A tryptophan on one strand of the target stands out in this site, which also takes in a helix and several loops. The target is a glyoxalase from Imperialibacter, possibly a single domain of it, and the binder is a 65-residue minibinder. All structures and binding outcomes here are computed predictions, and none comes from an assay.

Target sequence: MKHIFSILAASLIFCAGSFAQSAQKLPPLSFDHYALYVKDMNVSAKFYMKALGLKEMDCPIKDGRHRWFYLGNGQELHIIQGDNSKIQMEKNMHICLHTTDIKPYMKHLNEVGIPFESWQGKPGESNVRIDGASQIYIVDPDGYWVEINDANTK

Starting binder: MHLELLSQRIFQRVDDDGDYIIYIKVSIYKDDDGNIILTITIWFGGKIVFYIEIDLSDDDDDDDD

Modelled complex:
Amino acid sequence: MKHIFSILAASLIFCAGSFAQSAQKLPPLSFDHYALYVKDMNVSAKFYMKALGLKEMDCPIKDGRHRWFYLGNGQELHIIQGDNSKIQMEKNMHICLHTTDIKPYMKHLNEVGIPFESWQGKPGESNVRIDGASQIYIVDPDGYWVEINDANTK
Amino acid sequence: MHLELLSQRIFQRVDDDGDYIIYIKVSIYKDDDGNIILTITIWFGGKIVFYIEIDLSDDDDDDDD
């Protein structure tokens, strides 16, 4: 899996100036943003700023229901307020955020009193995935799961 | 050993600042051997106050019944 992704990424970089030349090749995609549908956007916003240190950005939508945050590399987290009472929360469904070192996050989460756990649910622990990445999980005020990992190159 | 999450219920209450007041999680996992594992986590006032793992399959594999 990793070798295939590395080859594809290198091929896309190599072809950056050539993408418009191939009618058969779709332009590359990249991650843009993740949106969360939450009961109270102000509670959620405070949570994400406190738990993850996210910086809020100006939101161009001015309907009183949107708050947006930077995730780095032009990527964003969008908090959208509404009735989410019918959404089923599931740990297998989670946003996954990369960092170079999860230990400062583990220390920070302990200091601010936000629970985190391994995939196995062991409180205050991380685990190592089969691919060697270390990971932790938190749950937000609505029950949405967030993974933080150091899945980078080996 | 990989764990498959089969079921999970979370009760949580946060204050207006996003700080956890209480967090209770009950989860059911299945391991690669088919064992069913129940976990219960209670986090209160920013601290873990209770955690347990219960292997629910051990007694059911025996034919003591």

In the starting model, that tryptophan, target Trp145, meets binder Gln8, Ile10 and Lys25. Binder Tyr20, Tyr23 and Trp43 cover a nonpolar patch that includes target Phe47, Pro115 and Val139, while binder Leu3 and Tyr29 reach the loop carrying target Trp119 and Gln120. Salt bridges join binder Asp17, Asp19, Lys25 and Glu53 to target Lys46, Lys50, Glu117 and Lys122, respectively. Each variant is compared with the parent sequence, meaning the best design up to that point.

Q8K+D19Q is predicted to bind worse than the starting design. In the parent, Gln8 on the binder's first strand lies against target Trp145 and hydrogen-bonds to it, and the loop residue Asp19 pairs with target Lys50. The mutations add a positive charge and remove a negative one, which may suit this lysine-rich surface poorly. The variant cannot be placed reliably on the target, so its new contacts are unknown, and neither mutation is kept.

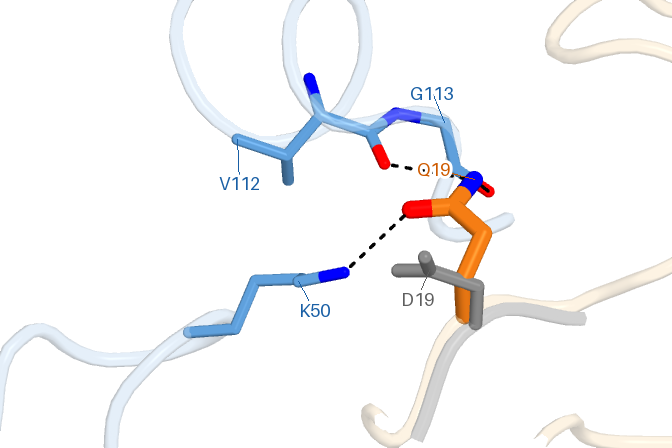
D19Q is shown with target Lys50, Val112 and Gly113, with the old side chain in gray, the new one in orange and target residues in blue. These views use one predicted model apiece and draw its polar contacts as dashes; a bond that most other predictions lack is treated as absent in the text.

Q8K+Y51Q also gives worse predicted binding and is dropped. Besides the change next to target Trp145, it removes a ring on the binder's fourth strand that rests on target Lys122 and Pro123. Glutamine offers less flat surface for such a contact, although no dependable complex is available to show this. Lys8 is common to both variants so far, but its partner mutations could also account for the losses.

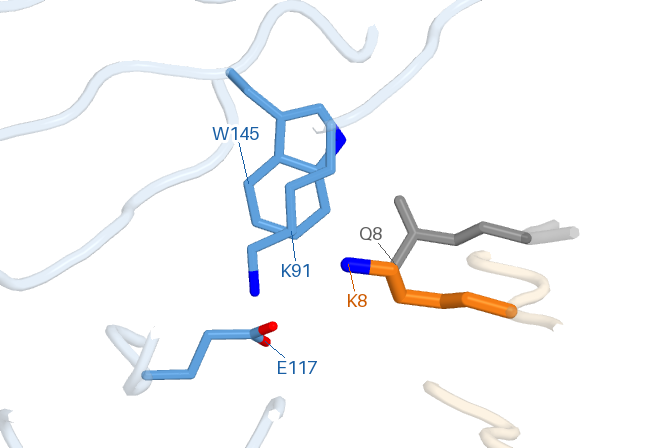
Q8K is shown with target Lys91, Glu117 and Trp145.

W43Y leaves predicted binding about the same. Binder Trp43, on the third strand, spans target Gly113, Ile114 and Pro115, whereas the smaller tyrosine covers only Pro115. An aromatic ring against the proline may therefore supply most of what this position contributes. The parent sequence is unchanged.

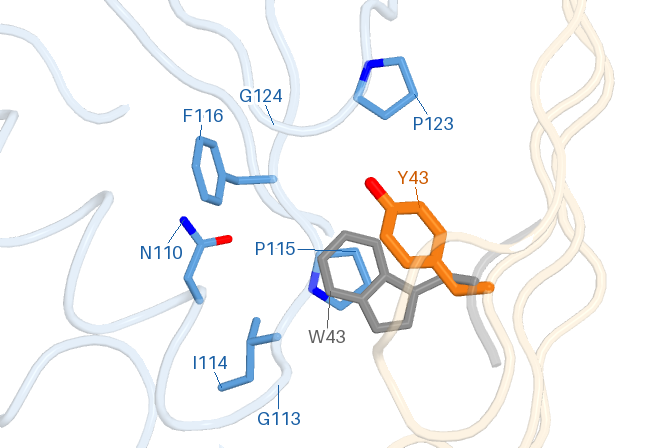
W43Y is shown with target residues including Gly113, Ile114, Pro115 and Pro123.

With Q8L+Y29L, the binder is predicted to bind worse. Leucine side chains can reproduce neither the hydrogen bond from binder Gln8 to target Trp145 nor that from Tyr29, on the binder's second strand, to the backbone of target Trp119. The ring that lay against target Gln120 is gone too. The variant's position is uncertain, the two effects cannot be separated, and both mutations are discarded.

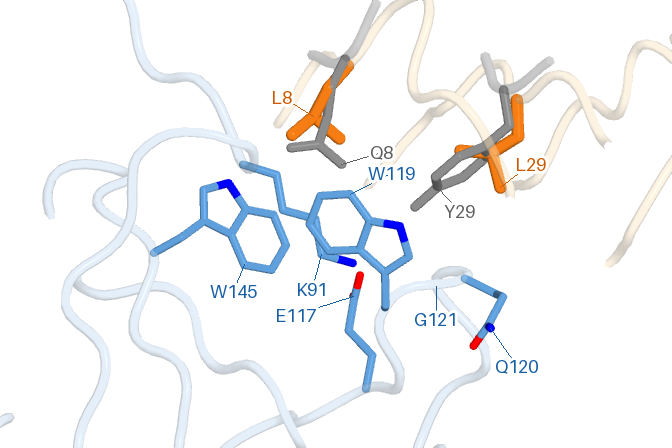
Y29L and Q8L are shown with target residues including Trp119, Gln120 and Trp145.

D19N is predicted to bind about as well as the parent sequence. The salt bridge to target Lys50 becomes a hydrogen bond from the neutral amide, and binder Ile10 gains a contact with target Val139. A short polar partner appears sufficient for this lysine, even without a charge. Asp19 stays in the binder.

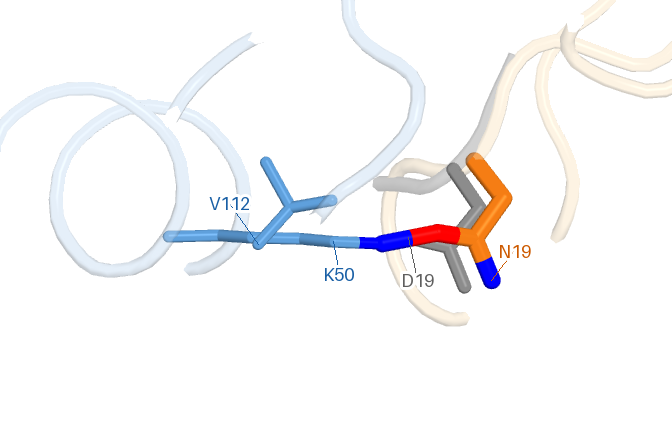
D19N is shown with target Lys50 and Val112.

Predicted binding is worse for Y23H+E53K. On the second strand, histidine replaces the larger, more hydrophobic ring that covers target Val139. On the fourth, lysine replaces the glutamate paired with target Lys122, potentially turning attraction into repulsion. Either could be costly, but the model does not settle on a trustworthy arrangement, and neither is carried forward.

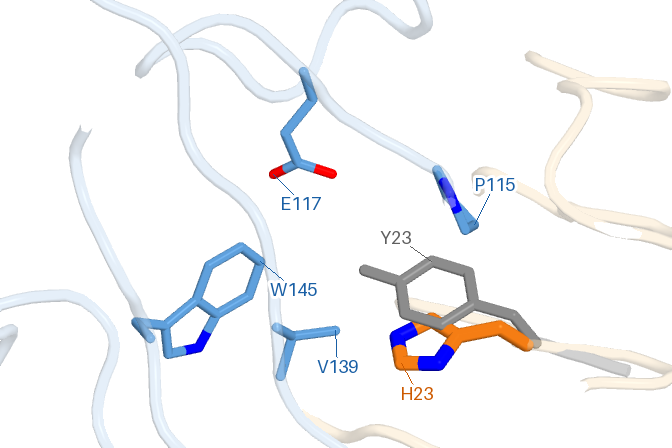
Y23H, laid onto the earlier design's pose, is shown with target Pro115, Glu117, Val139 and Trp145.

Q8I+G46L is likewise predicted to bind worse and is set aside. Isoleucine removes the polar group that hydrogen-bonds to target Trp145. Binder Gly46 sits in a loop and only grazes target Gly113, so leucine might crowd the target or strain a turn that needs glycine's flexibility. Without a reliable bound structure, both explanations remain tentative.

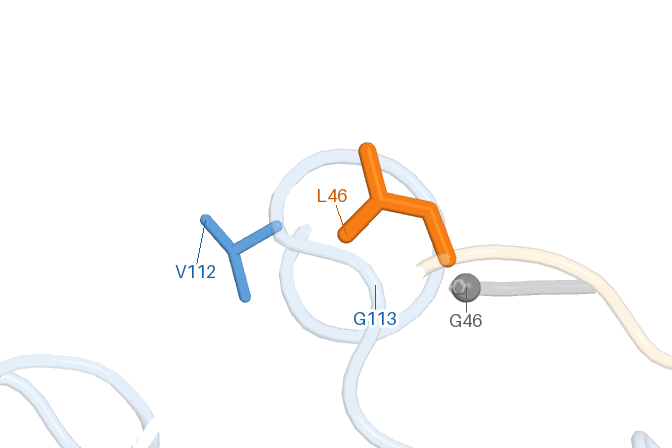
G46L is shown with target Val112 and Gly113.

The first-strand pair L5F+D15N is predicted to bind worse. In the parent, binder Leu5 leans on target Lys91, and binder Asp15 makes only glancing contact with target Val43. The variant enlarges the former and neutralizes the latter. Its placement is too uncertain to show which matters, and the parent sequence stands.

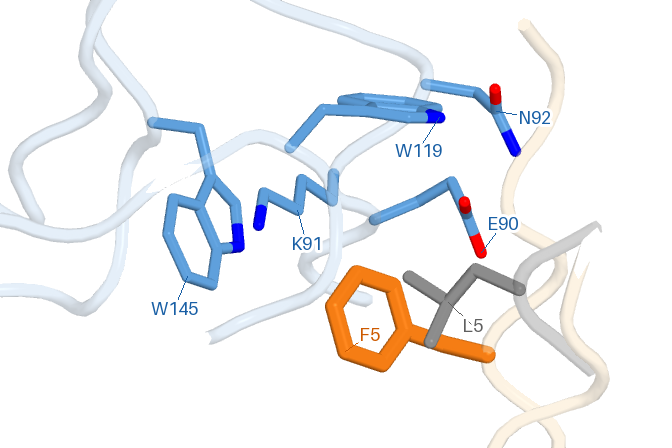
L5F is shown with target residues including Glu90, Lys91 and Trp119.

L5Y on its own also makes predicted binding worse, with no well-defined complex. Here the loss belongs to the replacement of the leucine against target Lys91. Together with the phenylalanine variant, this suggests that a bulky, rigid ring fits beside that loop less well than an aliphatic side chain. The binder keeps Leu5.

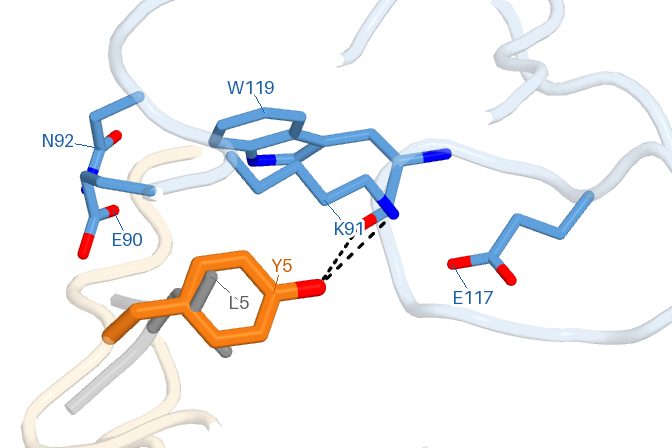
L5Y is shown with target residues including Lys91, Asn92 and Trp119.

Q8E is predicted to bind better and becomes the parent sequence. Glutamate has nearly the shape of glutamine and preserves both the packing and the hydrogen bond with target Trp145, while binder Tyr29 gains a hydrogen bond to the backbone of target Gly121. Unlike lysine, leucine and isoleucine, its side chain can still accept a hydrogen bond from the indole. Its charge lies close to that of target Glu117, however, so the contacts explain the gain only in part.

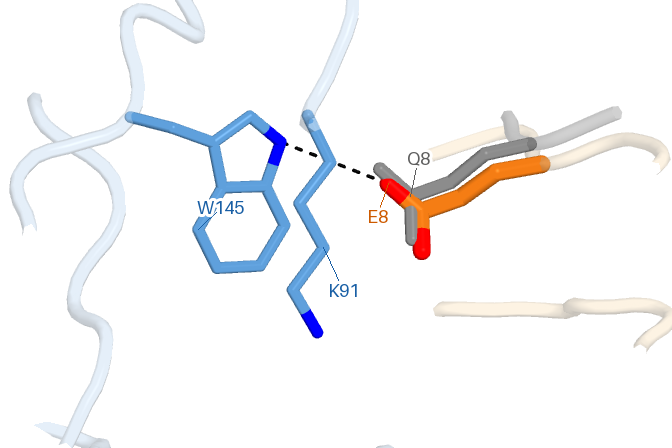
Q8E is shown with target Lys91 and Trp145.

D17Y+G18E is predicted to bind far worse than this new parent and is rejected. Both mutations fall in the binder loop facing the target helix. Tyrosine cannot keep the salt bridge from Asp17 to target Lys46, and glutamate puts a long, charged side chain where Gly18 just brushes the nonpolar target residues Val43 and Phe47. Lost attraction and crowding are both plausible, though no credible bound arrangement emerges to distinguish them.

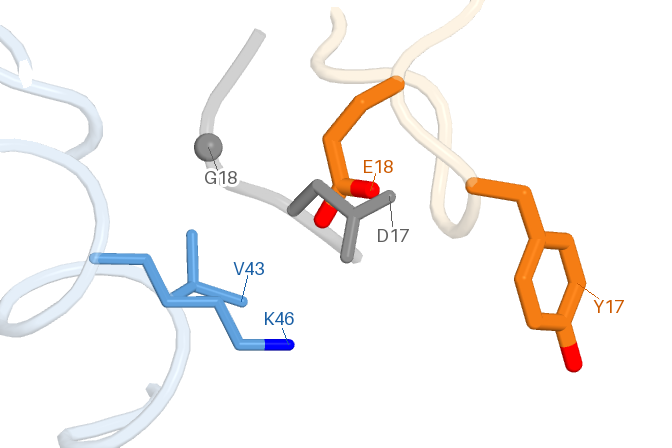
G18E and D17Y, laid onto the earlier design's pose, are shown with target Val43 and Lys46.

Better predicted binding follows from I48L, which is carried forward with Q8E. Both isomers contact target Pro123 from the binder's fourth strand, while binder Trp43 gives up its contact with target Gly113 and gains one with Pro123. Moving the side-chain branch farther from the backbone may let the two binder residues fit more closely around the proline.

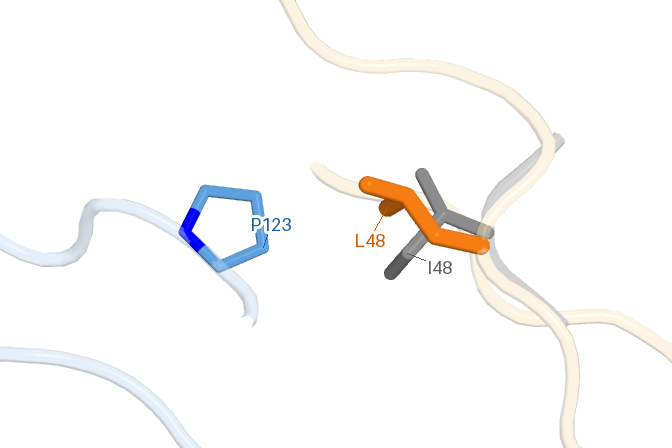
I48L is shown with target Pro123.

Y29W makes little difference to predicted binding and is not adopted. In the current parent, binder Tyr29 hydrogen-bonds to the backbone of target Trp119, Gln120 and Gly121. Tryptophan loses these bonds but still lies against Gln120, and binder Lys25 loses its packing with target Glu117. Aromatic contact may matter more here than the hydroxyl, or the larger ring may compensate for its absence.

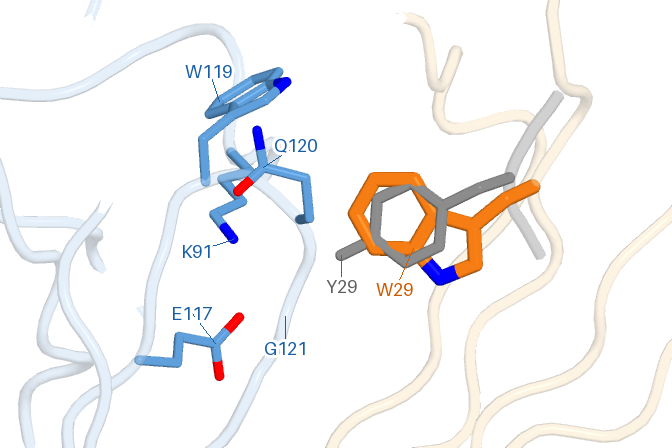
Y29W is shown with target residues including Trp119, Gln120 and Gly121.

Q12I+W43Y is predicted to bind better, and both mutations join the parent sequence. On the first strand, Ile12 trades glutamine's hydrogen bonds to the backbone of target Asp140 and Pro141 for hydrophobic contact with target Val139. Binder Tyr43 stays on target Pro115 but no longer reaches Pro123. Elsewhere, binder Leu5 meets target Trp119 and binder Tyr23 hydrogen-bonds to target Glu117, while the contacts lost include binder Tyr29 with target Gly121 and binder Thr41 with target Pro123. The earlier neutral result for W43Y points toward Ile12 as the source of the gain, but that comparison used a different parent, so the credit is uncertain.

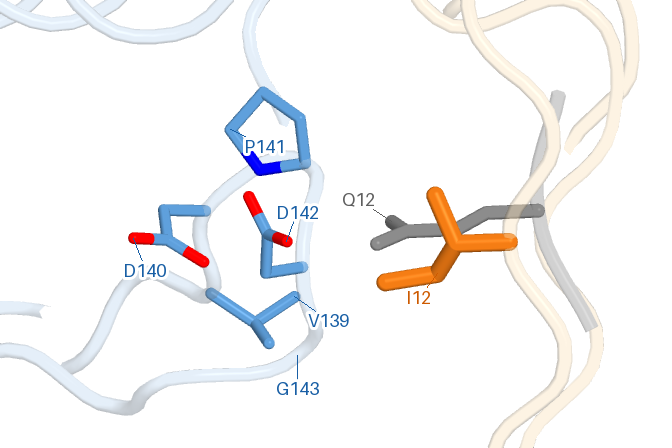
Q12I is shown with target residues including Val139, Asp140 and Pro141.

K25R is predicted to bind worse. From the second strand, arginine keeps lysine's salt bridge to target Glu117 and its contact with target Trp145, and adds packing against Glu117. It also brings positive charge close to target Lys91. That repulsion may outweigh the added contact, and the shorter Lys25 is retained.

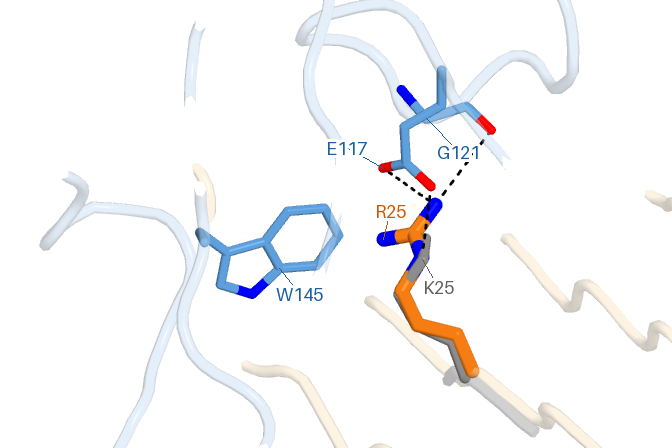
K25R is shown with target Glu117, Gly121 and Trp145.

For Y29R, too, the prediction is worse binding, and the parent sequence is kept. Tyrosine's hydrogen bond to the backbone of target Trp119 and its packing against Gln120 give way to a hydrogen bond to the Gln120 backbone, with the new charge near target Lys91. Binder Leu3 also loses its backbone hydrogen bond to Trp119, and binder Leu5 its contact with that residue. Since tryptophan is tolerated here, the missing ring and the added charge are the likelier causes.

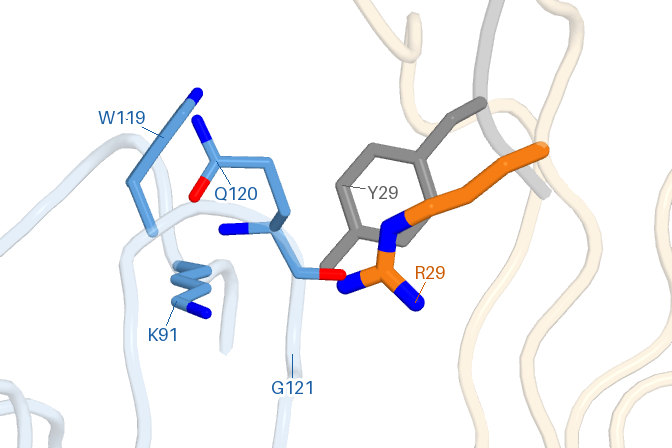
Y29R is shown with target Lys91, Trp119, Gln120 and Gly121.

L3Y+G18A is predicted to bind better, and both loop mutations are kept. Binder Leu3 contacts target Gln120 and makes a backbone hydrogen bond to target Trp119; Tyr3 lies against both residues and hydrogen-bonds to the Trp119 backbone. Binder Ala18 sets a methyl group against target Val43, Lys46 and Phe47, where glycine made little contact, and the backbones of binder Asp16 and Asp17 gain hydrogen bonds to target Lys46 and Lys50, respectively. Each mutation plausibly improves the fit, but neither is tested alone.

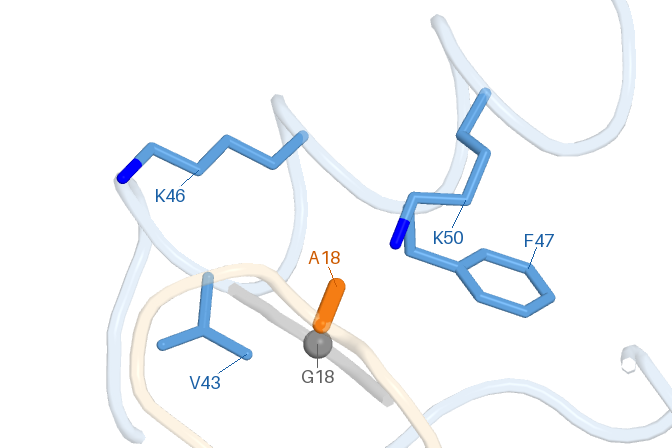
G18A is shown with target Val43, Lys46, Phe47 and Lys50.

The best design overall is L3Y+Q8E+Q12I+G18A+W43Y+I48L. It is predicted to bind far better than the starting design, and its interface is modelled with confidence.

Final binder: MHYELLSERIFIRVDDDADYIIYIKVSIYKDDDGNIILTITIYFGGKLVFYIEIDLSDDDDDDDD

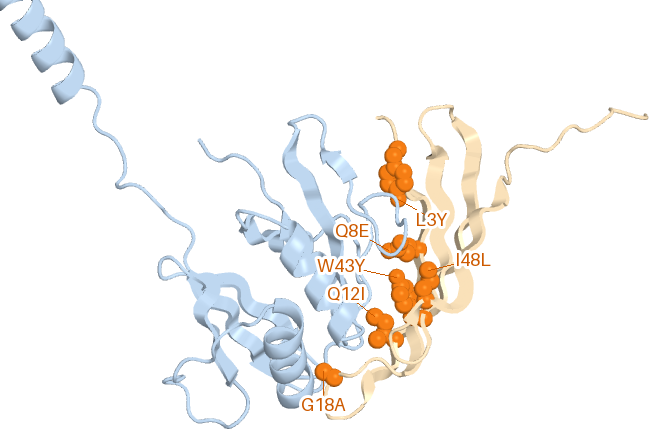
The final complex is shown with the target in pale blue, the binder in pale orange and the side chains that differ from the start as orange spheres.

The predictions favor a binder that covers this target's nonpolar patches with aliphatic and aromatic side chains. Binder Ile10, Ile12 and Val14 cover target Val139 and Pro141; binder Tyr20, Tyr23 and Tyr43 gather around target Pro115; and binder Thr41, Leu48 and Tyr51 meet target Pro123. A tyrosine at binder position 3, against target Trp119, and a small alanine at position 18, against the helix, are favored as a pair.

Among polar residues, the favored design has acids at binder positions 17, 19 and 53 facing target Lys46, Lys50 and Lys122, with asparagine tolerated at 19, and a lysine at 25 reaching target Glu117 and Trp145. Glutamate is preferred at binder position 8 and an aromatic ring at 29, although their earlier packing and hydrogen bonds are not evident in the final interface. The predictions disfavor arginine at 25 or 29, where it approaches target Lys91, and an aromatic ring in place of binder Leu5. On the weaker evidence of paired mutations, they also argue against lysine or aliphatic residues at 8, charge reversal at 53, and large replacements at 17 and 18.